The target is small ribosomal subunit protein uS17, an RNA-binding component of the ribosome. Its site here lies mostly on beta strands that mix hydrophobic and positively charged side chains, with a helical stretch near the N terminus.

Target sequence: MTADRNMRRTVVGRVVSDKMDKTIVVLVETYKTHPLYGKRMKFSKKFKAHDENNTAKVGDIVEIMETRPLSKDKRFRLVRIVEEAVIV

Starting antibody Fv: VH: QVQLVQSGAEVKKPGASVKVSCKGSGYDSLNYLTHWVRQAPGQRLEWIGEIDLLFDFLYYNQKFKGRVTLTVDISASTAYMELSSLRSEDTAVYYCARSSPIGGESDAFYVWGQGTLVTVSS VL: DVVMTQSPLSLPVTPGEPASISCRSSQSLLDSNGNNLLNWYLQKPGQSPQLLIYGASNRFSGVPDRFSGSGSGTDFTLKISRVEAEDVGVYYCMQTLHGPFTFGQGTKVEIK

Modelled complex:
């Protein structure tokens, strides 16, 4: 009955910045059909996430999970690297 | 590891409404993007719409606009589809499904609920 | 709405033989990045659909390599190099470039 009440929201995206200590910026992109024109449009949103060990690099595909606020703009933490960047 | 569990079968009369639930479990990175699809007996699959709380938007197939409402309860990891003004033609199995934002150019539905049979008869 | 047309609608096969399913769309499914937004699903008897191929040609995780997808623009093909008994069911193509998303009629594959 209550098995999923404590599940935190997760999101998967691409690391676009790893310049800050223990902080990554993750770009999440999706494509949605425009409601008026029926044409797919790209939407994106950036999230700051905590990366305690500075593990993720720009280009990595990562999973991040919602946490208690760690700062004004940081409400996520790195869970795992789903796919490592080939170039880096 | 990701599972979608839907509510049970329903029998309704014409003119009534039905609300189907779709509960996610496990570590589900797609909690924000849910699609609904139906399949009438002997017919092709038909996309009803999608809801994405990550980007706060909602799209309905125009065929169902005005009769369908999609919602999500994030704290319960449960999506809902409500269809009103039911007709006999709405008799179908209703599925929820999820897609991934990774790879952005495809809405591949890689996790499906078990389906919910809705029967509309007088 | 974009019309998806599958052929054949019924495909009896002998185990071990190849099978080929055509899917044609009324509009191009090629996006501005060169990707074809066409997916294939298998619905086994009494089950929910399951993803086989995404992006016209990419096998989903866990899908046997006897399944392959090809095509571009408006004409797409799913091939099964050697049909097995567990491959029976209805195969659907779906386009996701144009709203609303639309499916083909389905191709019923069964052992004769």
């Amino acid at each position: 009955m209550t098995a999923d009440r404590n599940m935190r929201r997760t999101v998967v995206g691409r690391v676009v910045s790893d310049k800050m200590d223990k902080t990554i910026v993750v770009l999440v992109e999706t494509y949605k059909t425009h409601p008026l024109y029926g044409k797919r449009m790209k939407f994106s949103k950036k999230f700051k996430a905590h990366d305690e060990n500075n593990t993720a690099k720009v280009g990595d595909i990562v999973e991040i999970m919602e946490t208690r606020p760690l700062s004004k703009d940081k409400r996520f933490r790195l869970v795992r690297i789903v796919e490592e960047a080939v170039i880096v | 590891q990701v599972q979608l569990v839907q509510s049970g079968a329903e029998v309704k009369k014409p003119g009534a409404s039905v609300k189907v639930s779709c509960k996610g479990s496990g570590y589900d990175s797609l909690n924000y993007l849910t699609h609904w699809v139906r399949q009438a007996p002997g017919q092709r699959l038909e996309w009803i719409g999608e809801i994405d709380l990550l980007f706060d938007f909602l799209y309905y197939n125009q065929k169902f606009k005005g009769r369908v409402t999609l919602t999500v309860d994030i704290s319960a990891s449960t999506a809902y589809m409500e269809l009103s003004s039911l007709r006999s033609e709405d008799t179908a199995v209703y599925y929820c499904a999820r897609s991934s934002p990774i790879g952005g150019e495809s809405d591949a539905f890689y996790v499906w609920g078990q389906g919910t049979l809705v029967t509309v008869s007088s | 709405d974009v019309v998806m047309t599958q052929s054949p609608l019924s495909l009896p096969v002998t185990p071990g033989e190849p099978a080929s399913i055509s899917c044609r769309s009324s509009q191009s499914l090629l996006d501005s990045n060169g990707n074809n937004l066409l997916n294939w699903y298998l619905q086994k008897p009494g089950q929910s659909p399951q993803l086989l191929i995404y992006g016209a040609s990419n096998r989903f995780s866990g899908v046997p390599d006897r399944f392959s997808g090809s095509g571009s623009g408006t004409d797409f093909t799913l091939k099964i190099s050697r049909v097995e008994a567990e491959d029976v069911g209805v195969y659907y193509c779906m386009q996701t470039l144009h709203g609303p998303f639309t499916f083909g009629q389905g191709t019923k594959v069964e052992i004769k």

All structures here are model-generated, and the effects on binding are predicted from those interfaces, not measured. Numbering runs sequentially along each chain. Antibody residues are marked heavy or light, and unmarked residues belong to the target. Each mutant is made from the running best and compared with it.

## Heavy D28Y, light F101Y

Problem: What happens when the starting design receives two tyrosines, heavy D28Y in CDR-H1 and light F101Y in CDR-L3?

Solution: The mutant is predicted to bind better and becomes the running best. Heavy D28 only grazes T10, whereas heavy Y28 and nearby heavy L30 both form backbone hydrogen bonds with it, suggesting that the loop pairs with the target strand. Light 101 moves from R40 to T33. Neither swap can be credited alone.

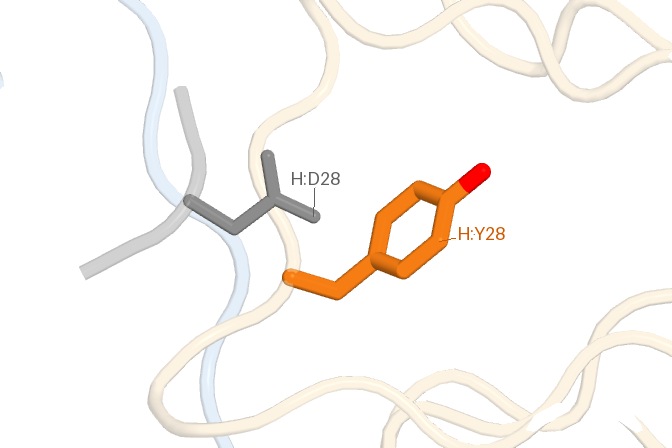
Heavy D28Y, with the old binder laid onto the new pose: old side chains are gray, new ones orange and target residues blue, though none is close enough to appear here. Throughout, dashed lines are the polar contacts of just the one model drawn; the text goes by what most predictions agree on, which may be fewer bonds.

## Heavy F55L

Problem: Can leucine stand in for an aromatic ring in CDR-H2, as in heavy F55L?

Solution: By the model, this mutant is less likely to bind. The phenylalanine lies against T30, F43, S44 and K45. Leucine keeps the first two and adds K32 but loses the others, so the broader ring probably covers this surface better.

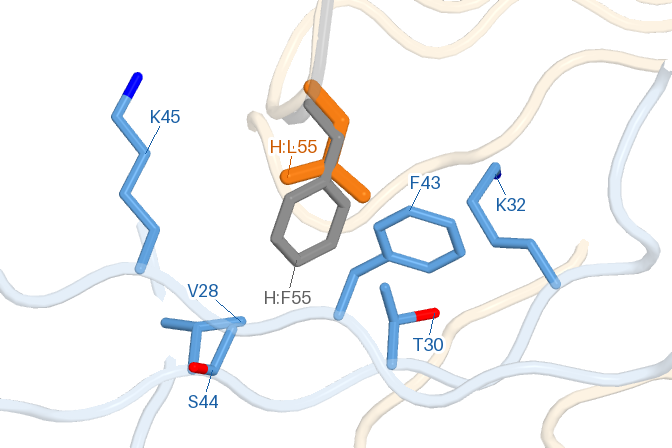
Heavy F55L among V28, T30, K32, F43, S44 and K45.

## Heavy L30Y and N31D, light G99N

Problem: How do heavy L30Y and N31D in CDR-H1 fare alongside light G99N in CDR-L3?

Solution: Predicted binding is worse. The pose shifts, and heavy Y30 holds R9 but lacks leucine's V11 packing and T10 backbone bond. Heavy D31 loses asparagine's contacts with V11 and V12, while light N99 gives up glycine's backbone bond with G38. Any of these losses could contribute.

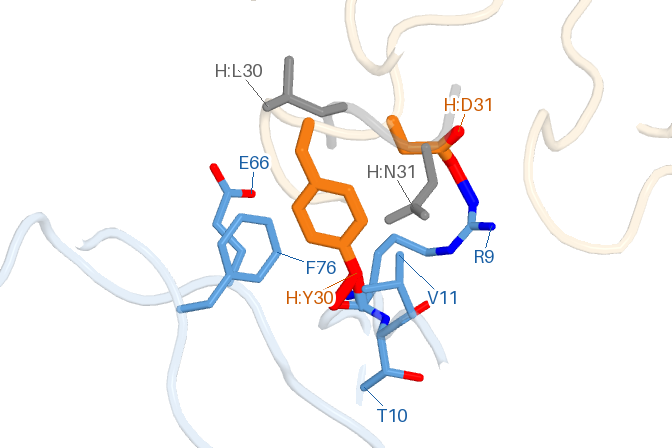
Heavy L30Y and N31D near R9, T10 and V11, with the old binder laid onto the new pose.

## Heavy Y28T

Problem: Heavy 28 meets the target through its backbone, so what does heavy Y28T do?

Solution: It makes binding less likely, by the model. Threonine still hydrogen-bonds to T10, though no longer backbone to backbone. The pose shifts, and heavy Y27 leaves R8 and M65. The tyrosine at heavy 28 may help position the loop.

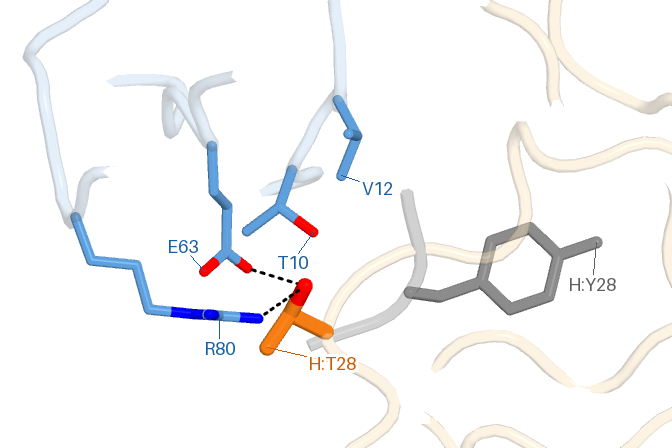
Heavy Y28T near T10, V12, E63 and R80, with the old binder laid onto the new pose.

## Heavy L54E and F57Y, light L37Y

Problem: What follows from heavy L54E and F57Y in CDR-H2, together with light L37Y in CDR-L1?

Solution: The mutant is predicted to bind worse. Heavy E54 forms salt bridges with R9 and K45 but loses leucine's contact with V28. Heavy Y57 adds a hydrogen bond to the T33 backbone, and light 37 stays against R40. Stripping water from a carboxylate beside F47 may cost more than the new bonds repay.

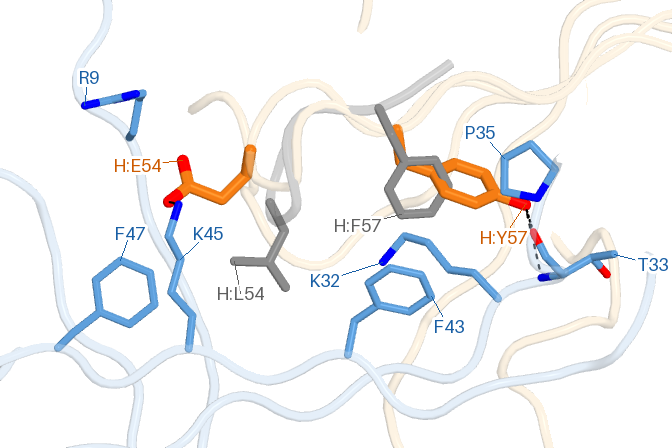
Heavy F57Y and L54E with R9, K32, T33, P35, F43, K45 and F47.

## Heavy L30D, N31V and L54D

Problem: Suppose CDR-H1 takes heavy L30D and N31V, and CDR-H2 takes heavy L54D. Which way does the prediction move?

Solution: It moves toward worse binding. In a shifted pose, heavy D30 loses R9, T10 and V11 and sits near the like charge of E66. Heavy V31 cannot make asparagine's side-chain hydrogen bond to V12. Heavy D54 trades V28 for salt bridges with R9 and R75, which apparently do not compensate.

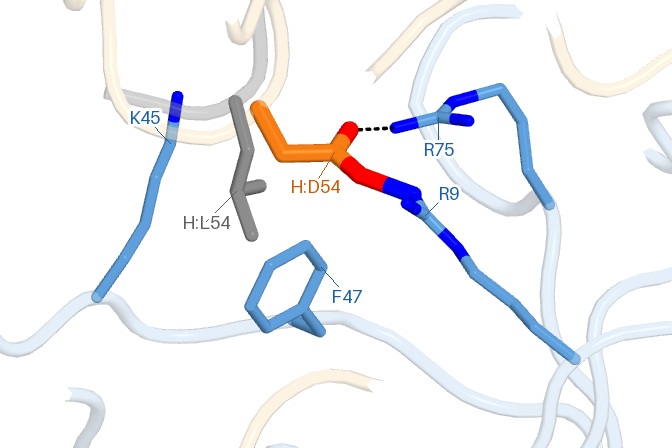
Heavy L54D with R9, K45, F47 and R75, with the old binder laid onto the new pose.

## Heavy Y28L

Problem: How does an aliphatic side chain, from heavy Y28L, compare with the CDR-H1 tyrosine?

Solution: The leucine mutant is less likely to bind, by the model. It loses the T10 backbone bond and only brushes M7. As with threonine, heavy Y27 comes away from R8 and M65, so hydrophobic character alone seems insufficient to seat the loop.

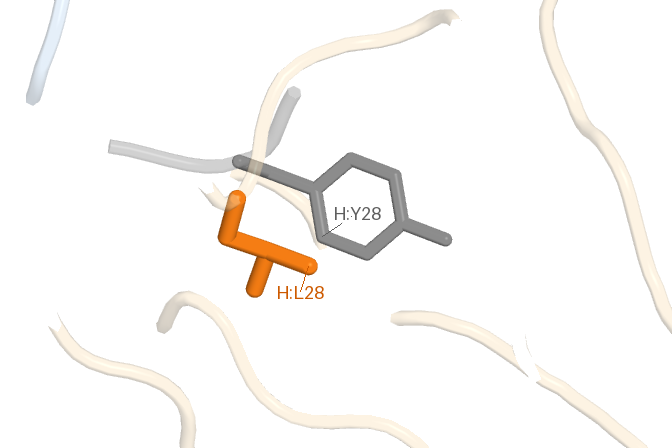
Heavy Y28L, with no target residue near enough to draw.

## Heavy S29A and N31H

Problem: What is the effect of pairing heavy S29A with heavy N31H in CDR-H1?

Solution: Binding is predicted to be far worse. Alanine, like serine, hardly meets T10. Histidine keeps V11 but loses asparagine's packing and hydrogen bond at V12, and heavy Y28 loses its T10 bond. The ring may fit poorly along the strand, though the alanine could also disturb the loop.

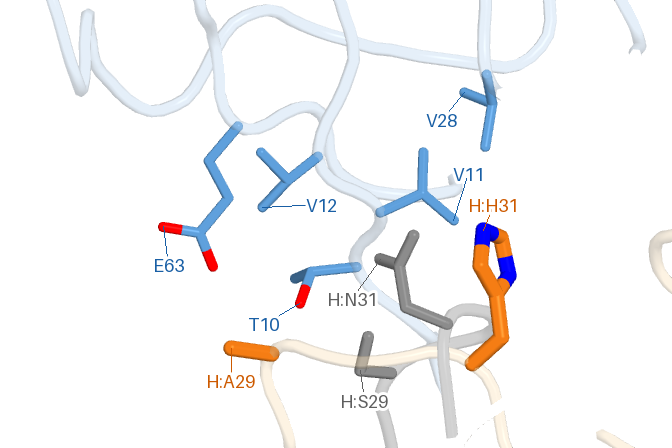
Heavy N31H and S29A near T10, V11, V12, V28 and E63.

## Heavy Y27R and L54D

Problem: What do two new charges bring, heavy Y27R in CDR-H1 and heavy L54D in CDR-H2?

Solution: This mutant is far less likely to bind, by the model. In the running best, heavy Y27 rests on M7, R8, T10 and M65, and heavy L54 on V28 and F47. The mutant cannot be placed reliably, so its contacts are unknown, but charges plausibly suit neither packing role.

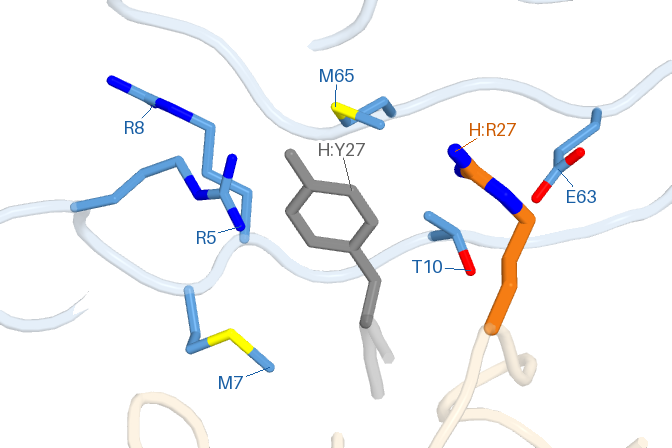
Heavy Y27R laid onto the earlier pose, near R5, M7, R8, T10 and M65.

## Heavy N31Y and Y59H, light L97T

Problem: How does the Fv respond to heavy N31Y in CDR-H1, heavy Y59H in CDR-H2 and light L97T in CDR-L3?

Solution: It is predicted to bind much worse. Beforehand, heavy N31 engages V11 and V12, heavy Y59 covers T33 and P35, and light L97 leans on R40. Afterward, no dependable pose emerges. Tyrosine may be too bulky at heavy 31, but the three effects cannot be separated.

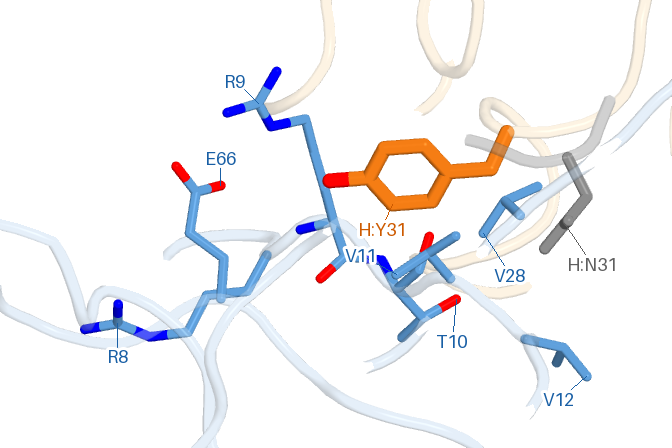
Heavy N31Y laid onto the earlier pose, near R9, T10, V11, V12 and V28.

## Heavy L30E

Problem: With R9 next to this part of CDR-H1, what comes of heavy L30E?

Solution: The model makes this mutant less likely to bind. Glutamate keeps the T10 backbone bond and adds a salt bridge with R9, but loses leucine's packing against V11. Tyrosine and aspartate also lose V11 here, which suggests that this hydrophobic contact matters more than charge pairing.

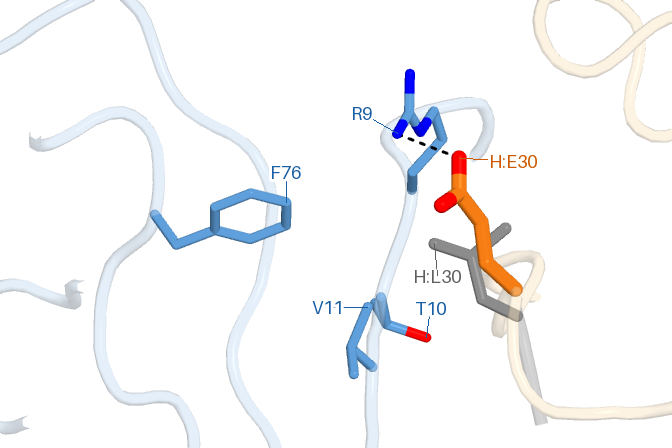
Heavy L30E with R9, T10, V11 and F76.

## Heavy L33A and I102F

Problem: What if heavy L33A shrinks a CDR-H1 side chain while heavy I102F enlarges one in CDR-H3?

Solution: Predicted binding is about the same, and neither swap is kept. Heavy 33 only skims K32 as either residue. Phenylalanine retains isoleucine's V12 contact and reaches I61. That extra packing may be worth little here, or the alanine may offset it.

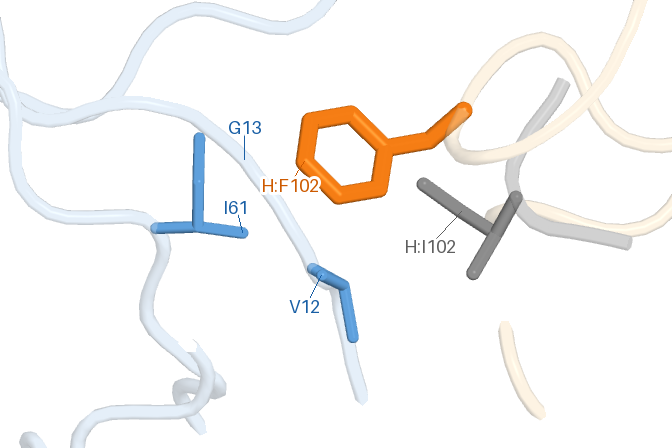
Heavy I102F with V12, G13 and I61.

## Heavy S29L

Problem: Does it matter if a CDR-H1 serine becomes leucine, in heavy S29L?

Solution: Yes, the mutant is predicted to bind far worse. Serine makes only glancing contact with T10, and the leucine mutant has no trustworthy pose, so contacts do not explain the drop. The loop may need a small residue here to keep its shape.

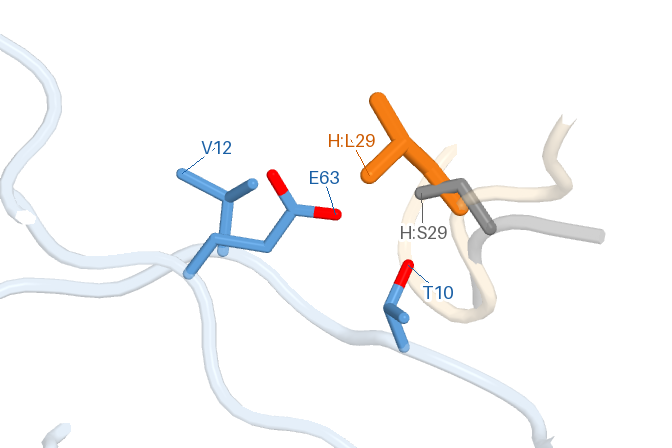
Heavy S29L with T10, V12 and E63.

## Heavy P101N

Problem: What happens when heavy P101N removes a proline from CDR-H3?

Solution: The mutant is more likely to bind, by the model, and becomes the running best. Asparagine settles against T30, which proline scarcely reaches, perhaps because the backbone is freer. Elsewhere, heavy Y28 gains packing with T10 and heavy S75 with M7. Heavy Y27 leaves R8 and M65, so that loss need not be harmful by itself.

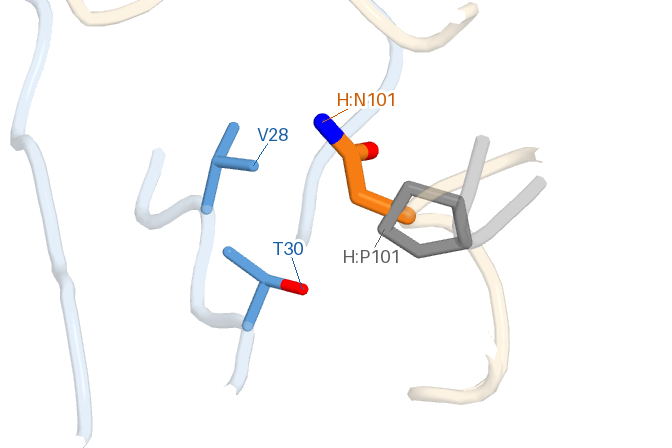
Heavy P101N with V28 and T30.

## Heavy L54E

Problem: How does the CDR-H2 swap heavy L54E fare on its own?

Solution: Far worse binding is predicted. Leucine sits against V28 and F47 while its backbone bonds to K45, and the glutamate mutant finds no convincing pose. Every mutant with an acid here falls behind, which suggests that this spot needs a nonpolar side chain despite the positive charges nearby.

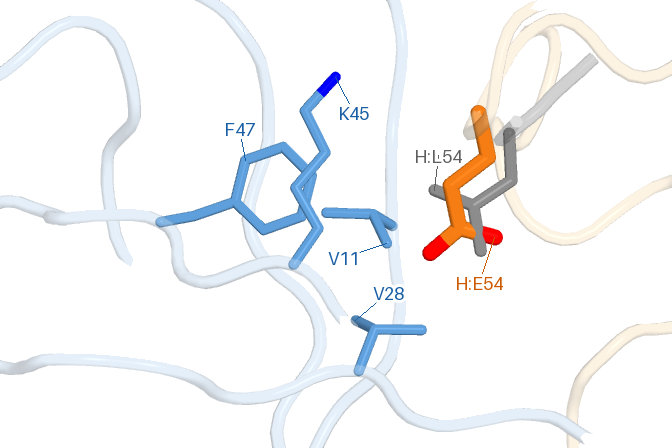
Heavy L54E with V11, V28, K45 and F47.

## Light D31I

Problem: What does removing a CDR-L1 charge through light D31I do?

Solution: The mutant is about as likely to bind, by the model, and the running best stands. Aspartate lies at the fringe of R40, and isoleucine makes no lasting contact, so this position seems to contribute little.

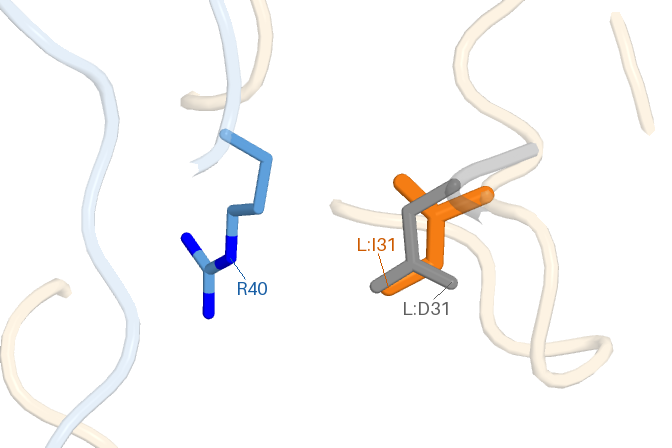
Light D31I with R40.

## Heavy L33V, I102F and G104K

Problem: What results when heavy I102F comes with heavy G104K in CDR-H3 and heavy L33V in CDR-H1?

Solution: The combination is predicted to bind better and becomes the running best. Where isoleucine meets only V12, heavy F102 spreads over V12, G13, V28 and I61, a nonpolar patch suited to a flat ring. Heavy V33 just brushes K32, and heavy K104 has no steady partner. Heavy Y27 also gains R5 and R8. The ring is a plausible contributor, but its earlier pairing with heavy L33A is neutral, so it cannot take sole credit.

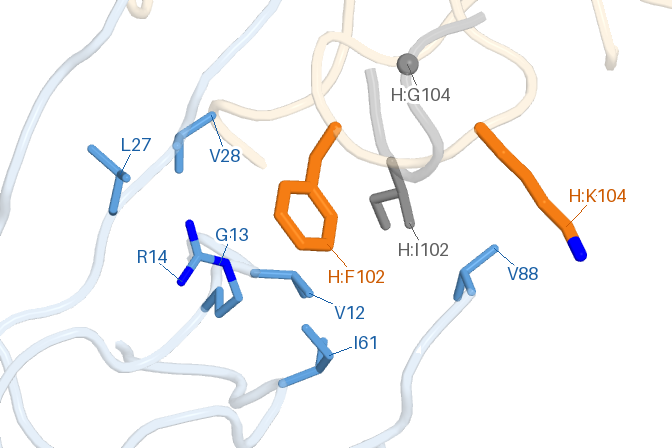
Heavy I102F and G104K with V12, G13, R14, V28 and I61.

## Heavy Y27D and F102V

Problem: What if two rings give way to smaller side chains, through heavy Y27D in CDR-H1 and heavy F102V in CDR-H3?

Solution: Binding becomes less likely, by the model. Aspartate loses tyrosine's hydrogen bond to R5 and keeps only faint contact with R8, T10 and M65. Valine barely reaches V12 and leaves the rest of that patch. Lost packing at either position could be responsible.

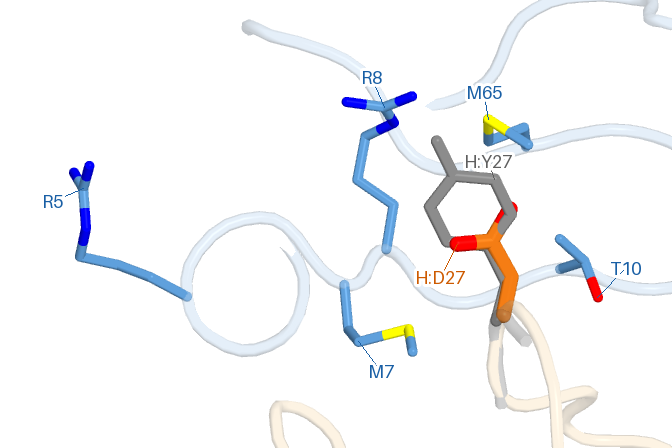
Heavy Y27D with R5, M7, R8, T10 and M65.

## What the target wants

The overall best carries heavy D28Y, L33V, P101N, I102F and G104K, plus light F101Y. It is predicted to bind far better than the start, with a confidently modelled interface.

Final sequence: VH: QVQLVQSGAEVKKPGASVKVSCKGSGYYSLNYVTHWVRQAPGQRLEWIGEIDLLFDFLYYNQKFKGRVTLTVDISASTAYMELSSLRSEDTAVYYCARSSNFGKESDAFYVWGQGTLVTVSS VL: DVVMTQSPLSLPVTPGEPASISCRSSQSLLDSNGNNLLNWYLQKPGQSPQLLIYGASNRFSGVPDRFSGSGSGTDFTLKISRVEAEDVGVYYCMQTLHGPYTFGQGTKVEIK

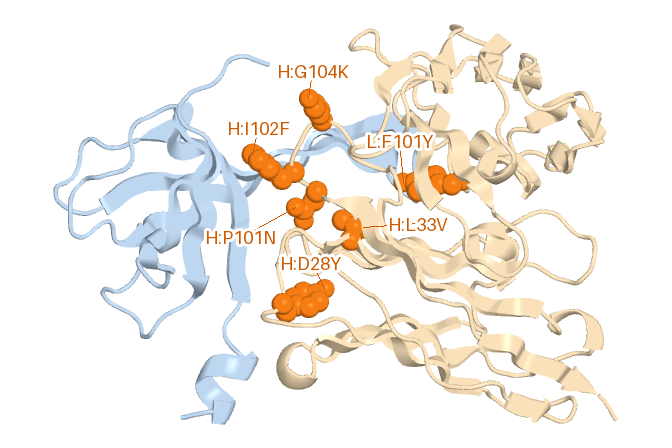
The final complex, with the target pale blue, the binder pale orange and side chains that differ from the start as orange spheres.

The predictions favor a CDR-H1 that lies along the target strand, with heavy Y28 and L30 bonding to the T10 backbone and heavy N31 to that of V12. They prefer tyrosines at heavy 27 and 28, a small serine at heavy 29, leucine at heavy 30 and asparagine at heavy 31.

They also favor nonpolar cover for the strands: heavy L54 on V28 and F47, an aromatic heavy F55 across T30 and F43 to K45, and probably heavy F102 over V12 and I61. Beside T30, heavy N101 is preferred to proline. Salt bridges join heavy E50 and D52 to K32 and heavy D107 to R40, though no swap tests them.

The predictions argue against bulky residues at heavy 29 or 31 and against acids at heavy 30 or 54. At those last two positions, a new salt bridge appears to be a poor trade for hydrophobic packing.